# Antibody Fv variants against a DUF465 domain-containing protein from Pseudomonadota

Target sequence: MVESDDEITQALLASSEDFKRLYQKHRGLKDHVHQANTGALPLDDISLENLKKQKLLLKDRMATMIKTYRDRKLAIRG

Starting Fv, numbered sequentially along each chain: VH: QVQLQQSGAELMKPGASVKISCKSTGYTFTSYWMEWIKQRPGHGLEWIGEIDPGDGNTNYNEKFKGKATFTADTSSNTAYMQLSSLTFEDSAVYYCARGPGRYIGPLPAYWGQGTSVTVSS VL: DIVMTQSPSSLSASLGGRVTITCKASQDILGLLGWYQHRPGKGPRLLIHYTSILHPGIPSRFSGGGSGRDYSFNISNLEPEDIATYYCLQFLLRPTFGGGTKLEIK

Modelled complex:
């Protein structure tokens, strides 16, 4: 059986407080960056670059948790 | 103008319960989480937990599960924290603060004035 | 939980001077860190969020920086109203504060 990243995301949202917090933070940063890019929220270039970097780092952290979950599931089955 | 008005100081005996209120004005109460923070004398600040007044969802610091209970009354725009089975270690100043929501900025910028709880025999 | 180690616990400085406060996290917090000022008898005041972004209305003599596990906070041109306790707060996971730094002006 191969679970999609979306299925694993839903499982982690239901079972992991840490993942839930990361997911909420990533969504907030995504919206914040979007508002800054459209001019709805004025930020200087350095601040915007920092937010984009933080958003990417959050995405990478969540991707690692998804991979870890998948690897544990495969080990249990196998 | 965003304003969080907390209830007054409480003098309590060990074993009792106390309920602290936090009345919100100047914003849409159900659009933001409400955070609760403890400050003991000589100790720093400690996050107790949070409530989403829109749906009643709560997150508690594990240390405070069983100690603190959050509720919210959307008809009065008031959040509450109840502290049960009070001990001397519960003597502190307690803050409410407006948390995450649709406002830009993930950290609470608007805090109540604090509520002092003193537990003594 | 992510432990925030804040240093120093207290410090004394002269008017017009400069101070530096640091926080070290027990794990990488990805820059999701803020700084608060807490004056006696008042609620905490947000100064800086996302490591280095000044909250609106905060003077530019307050600044922050850092990355990974290591963060710093600076106050330049110290004024009497800066007498307070300062806290870092990580908000990557369950929020946890540093132990605080009590600033006195001599």
């Amino acid at each position: 059986m191969v679970e999609s990243d979306d299925e694993i995301t839903q499982a982690l949202l239901a079972s992991s407080e840490d993942f839930k917090r990361l997911y909420q933070k990533h969504r907030g940063l995504k919206d914040h960056v979007h508002q800054a890019n459209t001019g709805a929220l004025p930020l200087d270039d350095i601040s915007l670059e920092n937010l984009k970097k933080q958003k990417l780092l959050l995405k990478d952290r969540m991707a690692t948790m998804i991979k870890t979950y998948r690897d544990r599931k495969l080990a249990i089955r196998g | 103008q965003v304003q969080l008005q907390q209830s007054g100081a409480e003098l309590m005996k060990p074993g009792a319960s106390v309920k602290i209120s936090c009345k919100s004005t100047g914003y849409t109460f159900t659009s933001y989480w409400m955070e609760w923070i403890k400050q003991r004398p000589g100790h720093g600040l400690e996050w107790i937990g949070e409530i989403d007044p829109g749906d009643g969802n709560t997150n508690y610091n594990e240390k405070f599960k069983g100690k603190a209970t959050f509720t919210a009354d959307t008809s009065s725009n008031t959040a509450y924290m109840q502290l049960s089975s009070l001990t001397f270690e519960d003597s502190a100043v307690y803050y409410c603060a407006r948390g995450p929501g649709r406002y830009i900025g993930p950290l609470p910028a608007y805090w109540g004035q604090g509520t002092s709880v003193t537990v003594s025999s | 939980d992510i432990v925030m180690t804040q240093s120093p616990s207290s410090l004394s400085a002269s008017l017009g001077g400069r101070v530096t406060i640091t926080c070290k996290a027990s794990q990488d917090i990805l820059g999701l860190l803020g700084w608060y000022q807490h004056r006696p008898g008042k609620g905490p005041r947000l100064l800086i969020h996302y490591t280095s972004i000044l909250h609106p209305g905060i003077p530019s003599r307050f600044s922050g920086g850092g990355s990974g596990r290591d963060y710093s906070f600076n106050i330049s041109n110290l004024e009497p109203e800066d007498i307070a306790t300062y806290y870092c707060l990580q908000f990557l996971l369950r929020p946890t504060f540093g132990g605080g730094t009590k600033l006195e002006i001599k």

All structures and binding changes are computed, and none is confirmed by measurement.

## The light-chain face

In trial 1, light p.Leu32Pro/p.Phe91Thr is predicted to destabilize the complex relative to the reference (the best design so far, initially the starting Fv). Light Leu32 rests against target Lys25 and Gln54, while light Phe91 lies against Lys25 and makes a backbone hydrogen bond to it. The variant cannot be placed reliably; proline may distort CDR-L1, and threonine offers less surface.

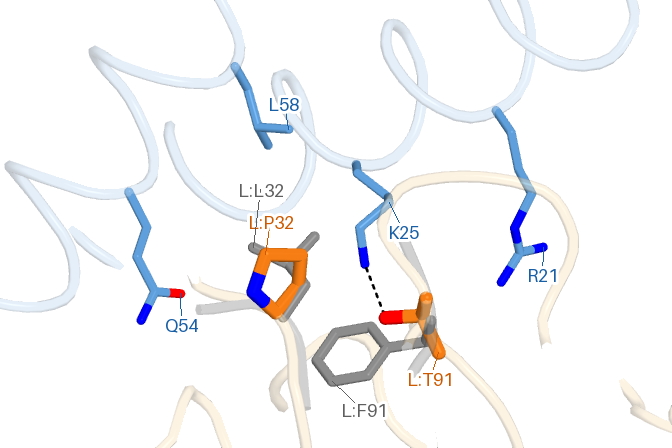
Light p.Leu32Pro/p.Phe91Thr near target Arg21, Lys25, Gln54 and Leu58, with old side chains gray, new ones orange and target residues blue. The close-ups each come from a single predicted structure, whose polar contacts are dashed; some don't hold up in repeat predictions, and the text doesn't count them.

In trial 2, the binder bearing heavy p.Gly105Ala and light p.Asp28Gly is expected to stick worse than the reference. Heavy Gly105 grazes target His32, and light Asp28 has a backbone hydrogen bond with target Arg61. The new pose is uncertain, but exchanging glycines plausibly alters both loops' flexibility.

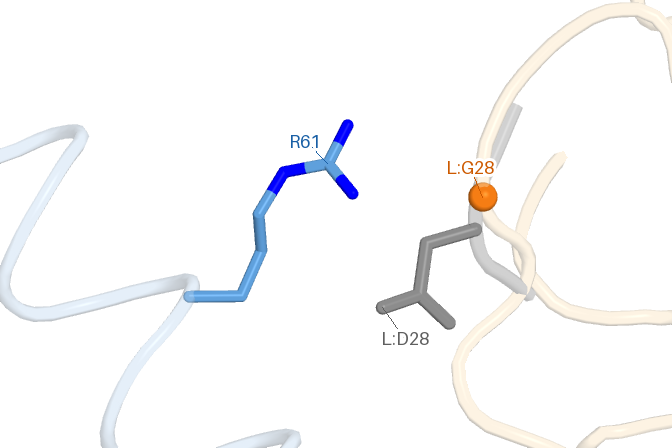
Light p.Asp28Gly beside target Arg61.

Benchmarked against the reference, trial 3, light p.Leu30Glu/p.Phe91Gln/p.Pro95Asn, ranks lower for predicted binding. Light Leu30 nestles against target Leu57, Leu58 and Arg61, a largely hydrophobic patch that probably disfavors a carboxylate. The ring beside target Lys25 also goes, as does a proline skimming target Arg21, and no dependable pose emerges.

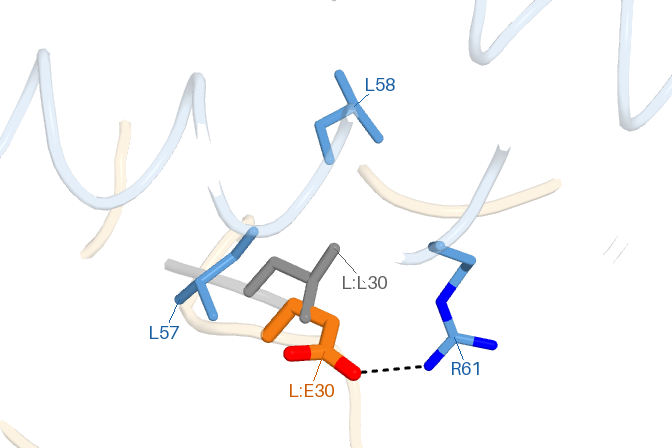
Light p.Leu30Glu with target Leu57, Leu58 and Arg61.

Carrying light p.Tyr50Ala/p.Leu93Ile, the trial 4 design is predicted to be a weaker binder than the reference. Light Tyr50 covers target Leu29, Leu51 and Gln54, a surface alanine could hardly span. Isoleucine also reshapes light position 93, which meets target Asp18 and Leu22. The variant's contacts are unresolved.

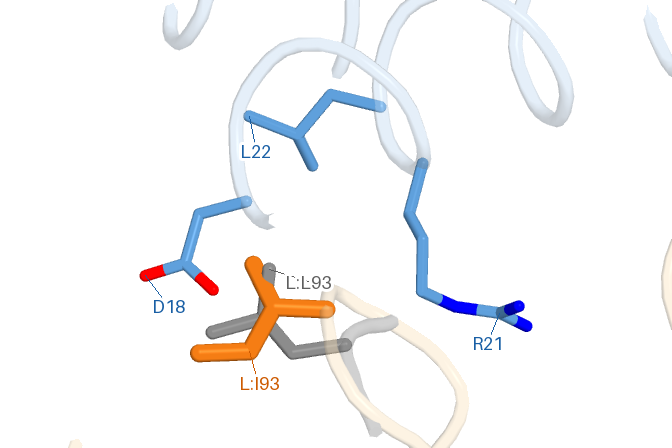
Light p.Leu93Ile with target Asp18, Arg21 and Leu22.

In trial 5, light p.Gly31Asn/p.Phe91Tyr/p.Leu93Ala destabilizes the modelled complex. Light Gly31 makes a backbone hydrogen bond to target Gln54, which an added side chain might disturb. Tyrosine adds a hydroxyl near target Lys25, and alanine offers target Leu22 less nonpolar surface. Without a trustworthy pose, these explanations remain tentative.

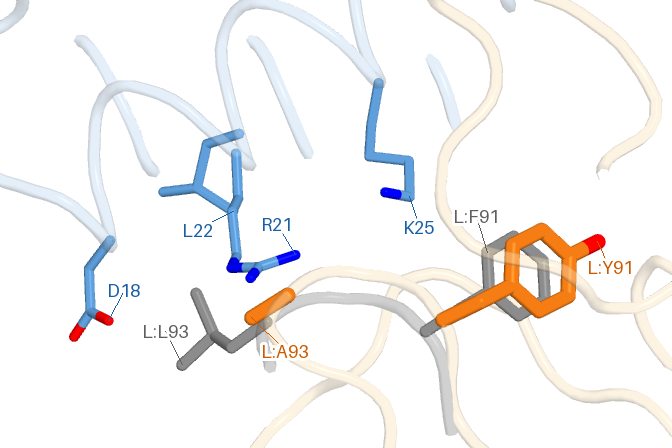
Light p.Leu93Ala/p.Phe91Tyr, laid onto the earlier pose, with target Asp18, Arg21, Leu22 and Lys25.

With light p.Gly31Arg/p.Ile53Met/p.Pro95Phe, the trial 6 binder is expected to adhere less well than the reference. Arginine brings positive charge near target Lys53, possibly causing repulsion. Flexible methionine replaces an isoleucine touching target Ser47 and Leu51, and a bulky ring replaces the proline near target Arg21. No arrangement is clearly preferred.

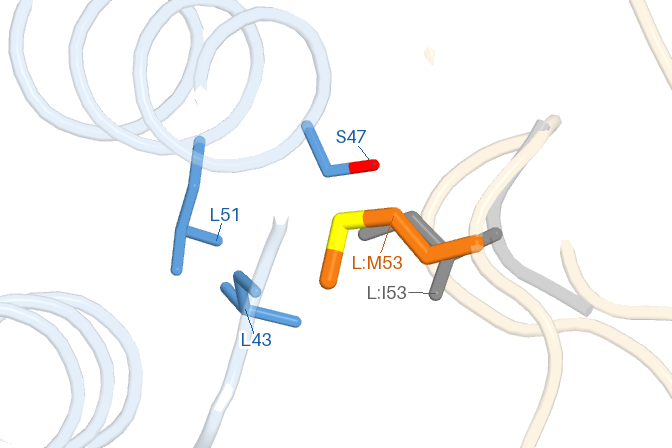
Light p.Ile53Met with target Leu43, Ser47 and Leu51.

## The heavy-chain loops and CDR-L1

Compared with the reference, trial 7, heavy p.Asn57Asp/p.Tyr103Lys with light p.Leu32Asn, ranks higher for predicted binding. Light Asn32 hydrogen-bonds to target Lys25 and Gln54, polar residues that leucine merely leaned against. Heavy positions 57 and 103 previously lack steady contacts; now Asp57 hydrogen-bonds to target Gln24 and Lys103 brushes target Gly28.

The pose shifts. The backbone bond to target Gln54 passes from light Gly31 to Leu30, and light Ile53 reaches target Asn50, while light Leu30 and Tyr50 lose target Leu58 and Leu29, respectively. The new hydrogen bonds may outweigh these losses, although no mutation is isolated. This variant becomes the reference.

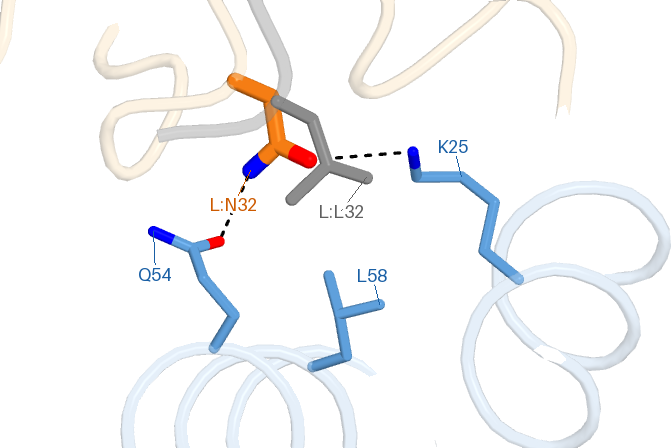
Light p.Leu32Asn with target Lys25, Gln54 and Leu58.

Carrying heavy p.Lys103Tyr and light p.Gly31Glu, the trial 8 design is a stronger predicted binder than the reference. Where glycine only grazed target Gln54, light Glu31 forms a salt bridge with target Lys53. The pose shifts again, and light Asp28 gains a salt bridge with target Arg61. The restored heavy Tyr103 only skims target Gly28 and His32, so charge pairing is the likelier explanation. Both mutations are carried forward.

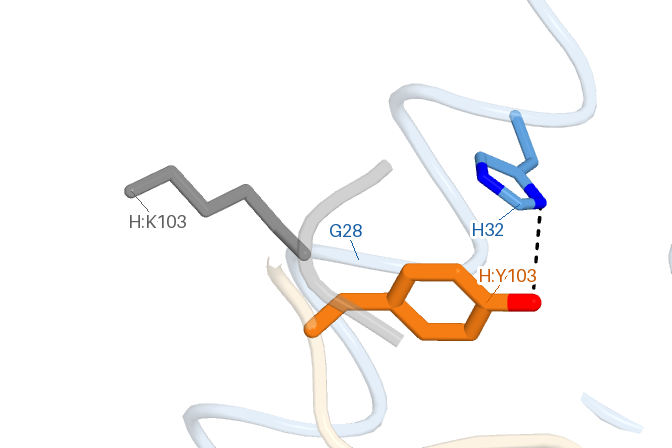
Heavy p.Lys103Tyr with target Gly28 and His32.

In trial 9, heavy p.Tyr103Gln/p.Ile104Gln with light p.Glu31Gly is predicted to destabilize the complex severely. Glycine cannot maintain the bridge to target Lys53. Heavy Tyr103 has only marginal contacts in the reference and Ile104 no steady ones, so the lost charge is the clearest suspect, though the variant has no reliable pose.

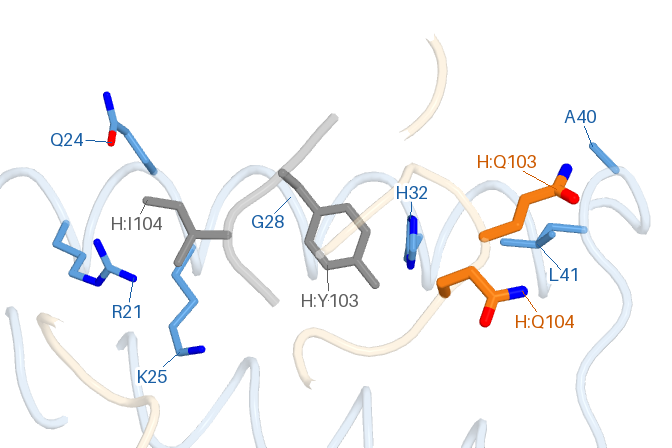
Heavy p.Tyr103Gln/p.Ile104Gln, laid onto the earlier pose, near target Arg21, Gln24, Lys25, Gly28 and His32.

The trial 10 binder, bearing heavy p.Tyr103Ile and light p.Phe91Ser/p.Leu92Asn, is expected to stick far worse than the reference. Light Leu92 meets target Leu22, a hydrophobic pairing that asparagine would probably weaken. Rings also disappear near target Gly28 and from the residue whose backbone holds target Lys25. The resulting placement is uncertain.

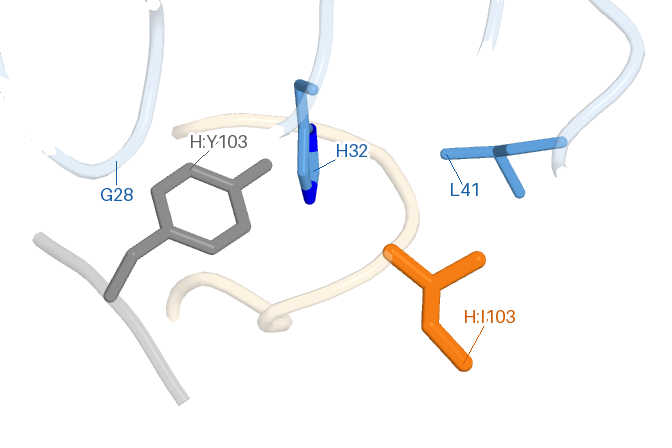
Heavy p.Tyr103Ile, laid onto the earlier pose, with target Gly28, His32 and Leu41.

Benchmarked against the reference, trial 11, heavy p.Ile104Val with light p.Asn32Arg, ranks far lower for predicted binding. Heavy Ile104 has no steady contact to lose, whereas light Asn32 hydrogen-bonds to target Gln54. Arginine may be too long and too positive beside target Lys25, but no firm pose is available to confirm this.

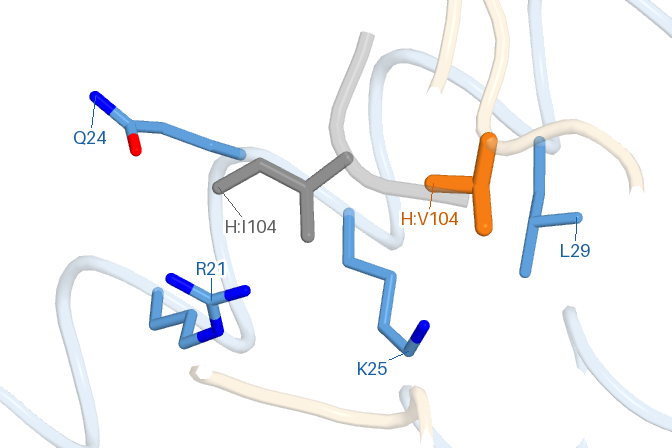
Heavy p.Ile104Val, laid onto the earlier pose, with target Arg21, Gln24, Lys25 and Leu29.

Carrying heavy p.Glu50Arg/p.Tyr103Arg and light p.Leu93Asn, the trial 12 design is predicted to bind much more weakly than the reference. Heavy Glu50 lies just within reach of target Arg21, so charge reversal may cause repulsion. Another arginine replaces the ring near target His32, and asparagine removes nonpolar surface facing target Asp18 and Leu22. The new contacts cannot be assigned.

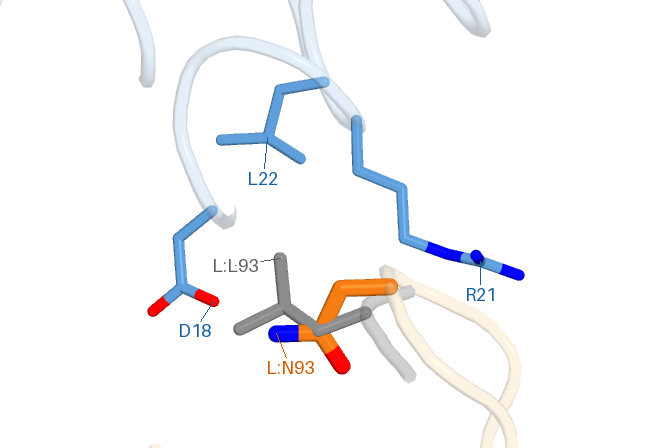
Light p.Leu93Asn, laid onto the earlier pose, with target Asp18, Arg21 and Leu22.

In trial 13, heavy p.Pro100Leu/p.Pro106Asp stabilizes the modelled complex. Neither position touches the target steadily, before or after. Elsewhere, heavy Tyr103 settles against target Leu29, while light Asp28 loses its salt bridge with target Arg61. Removing two prolines may let CDR-H3 adjust, but the contacts alone do not explain the gain. This variant becomes the reference.

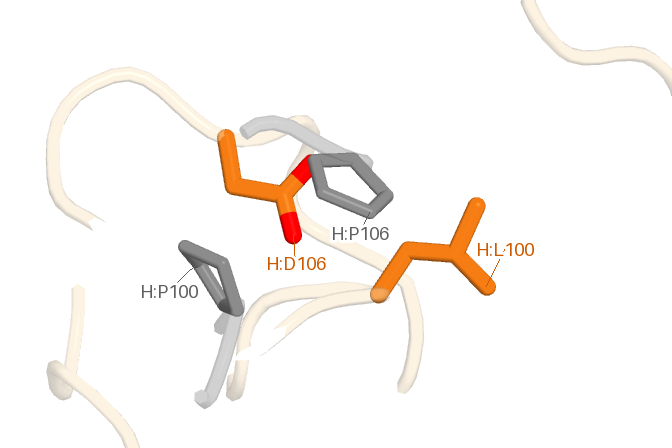
Heavy p.Pro106Asp/p.Pro100Leu, with no target residue close enough to be drawn.

## CDR-L3 and CDR-L1

With light p.Phe91Leu/p.Arg94His, the trial 14 binder is expected to adhere far less well than the reference. Light Leu91 only brushes target Lys25, losing the backbone hydrogen bond. Light His94 sits more closely against target Arg21 than arginine did, and heavy Arg102 reaches target Leu41, but these gains apparently do not compensate.

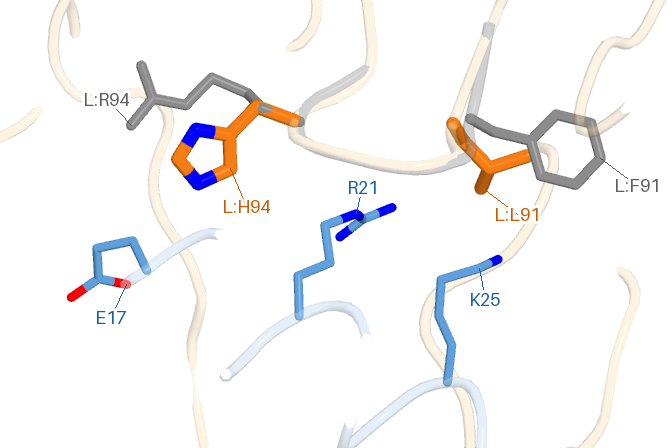
Light p.Arg94His/p.Phe91Leu with target Glu17, Arg21 and Lys25.

Set against the reference, trial 15, light p.Glu31Asn/p.Leu92Tyr, ranks far lower for predicted binding. The binder adopts a different pose, in which light Asn31 has no steady partner to replace target Lys53. Light Tyr92, instead of meeting target Leu22, lies against target Thr68 and Asp71, with a hydrogen bond to Asp71 and a backbone bond to Arg72. These contacts seem a poor substitute for the original site.

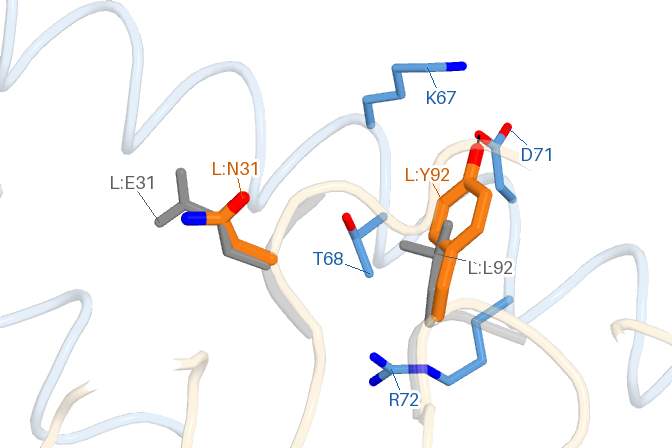
Light p.Leu92Tyr/p.Glu31Asn, with the old binder laid onto the new pose, near target Lys67, Thr68, Asp71 and Arg72.

Carrying light p.Phe91Ala/p.Leu92Val, the trial 16 design is a much weaker predicted binder than the reference. Light Ala91 keeps the backbone bond to target Lys25, so that bond alone is insufficient. The shorter light Val92 merely grazes target Leu22, Lys25 and Leu58. Although heavy Ile104 gains contact with Lys25, light Leu30 and Asn32 both lose their hydrogen bonds to target Gln54, suggesting that bulk in CDR-L3 helps position CDR-L1.

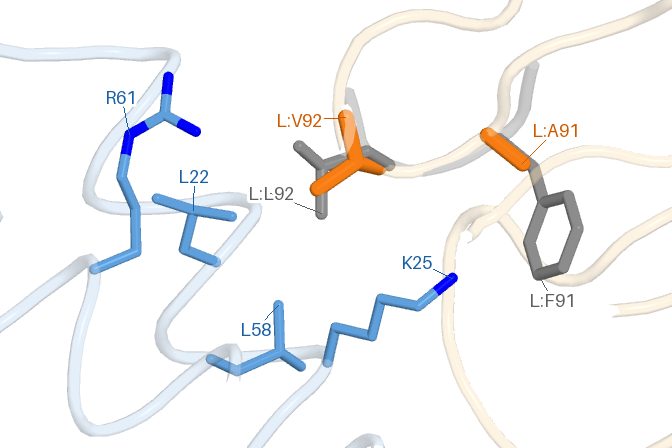
Light p.Leu92Val/p.Phe91Ala with target Leu22, Lys25, Leu58 and Arg61.

In trial 17, light p.Asp28Leu/p.Leu30Glu/p.Leu92Pro is predicted to destabilize the complex greatly. Light Asp28 and Leu30 make backbone bonds to target Arg61 and Gln54, respectively, and Leu30 also covers Leu57 and Arg61. Swapping acidic and hydrophobic side chains probably mismatches both sites, while proline may distort the loop facing target Leu22. No convincing pose is found.

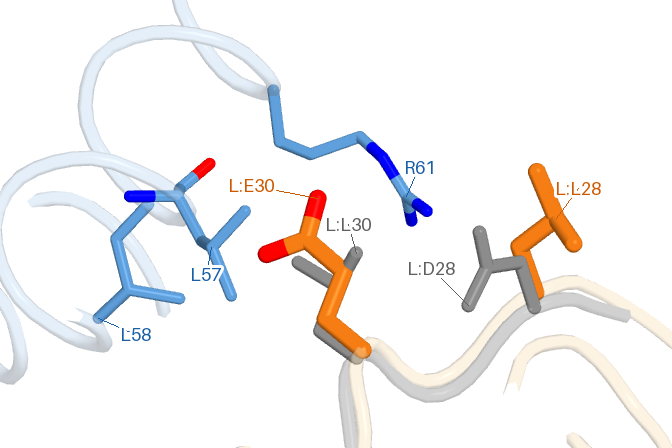
Light p.Leu30Glu/p.Asp28Leu, laid onto the earlier pose, with target Leu57, Leu58 and Arg61.

## The final complex

The best design comes from trial 13 and carries heavy p.Asn57Asp/p.Pro100Leu/p.Pro106Asp and light p.Gly31Glu/p.Leu32Asn. Its predicted binding is far better than the starting design's, and its interface is modelled with confidence.

Final sequence: VH: QVQLQQSGAELMKPGASVKISCKSTGYTFTSYWMEWIKQRPGHGLEWIGEIDPGDGDTNYNEKFKGKATFTADTSSNTAYMQLSSLTFEDSAVYYCARGLGRYIGDLPAYWGQGTSVTVSS VL: DIVMTQSPSSLSASLGGRVTITCKASQDILENLGWYQHRPGKGPRLLIHYTSILHPGIPSRFSGGGSGRDYSFNISNLEPEDIATYYCLQFLLRPTFGGGTKLEIK

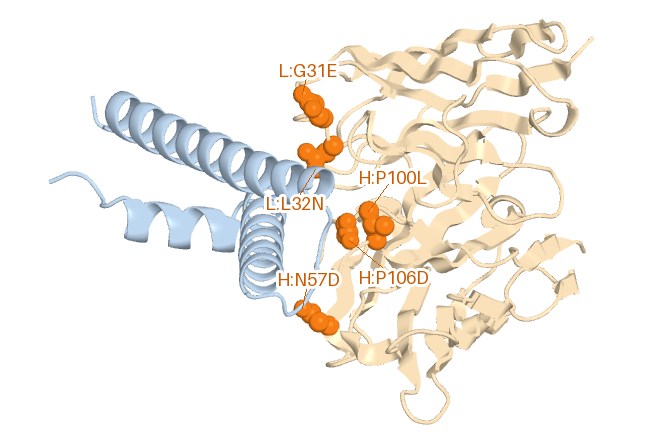
The final complex, with the target pale blue, the binder pale orange and side chains differing from the start as orange spheres.

## What the target wants

The predictions favor a binder that pairs with the charged and polar residues of this helical surface while covering its leucines. Since mutations always come in combination, individual preferences are inferences.

Acidic side chains suit light 31 and heavy 50, which bridge to target Lys53 and Arg21. A compact amide at light 32 links target Lys25 and Gln54. Backbone hydrogen bonds tie light Phe91 and heavy Gly105 to Lys25, and light Asp28, Leu30 and Leu93 to Arg61, Gln54 and Arg21, respectively.

Leucine is favored at light 30, against target Leu57, and at light 92 and 93, against target Leu22. Light Tyr50 and Ile53 cover target Asn50, while heavy Tyr103 meets target Gly28 and Leu29 and heavy Ile104 meets target Gln24. Phenylalanine remains preferred at light 91, where every variant with a replacement ranks lower. Leucine and aspartate at heavy 100 and 106 are jointly favored over prolines, apparently indirectly.

The predictions argue against arginine near the target's basic residues, loss of the charge at light 31, polar or smaller replacements for the three light-chain leucines, and proline at light 32 or 92.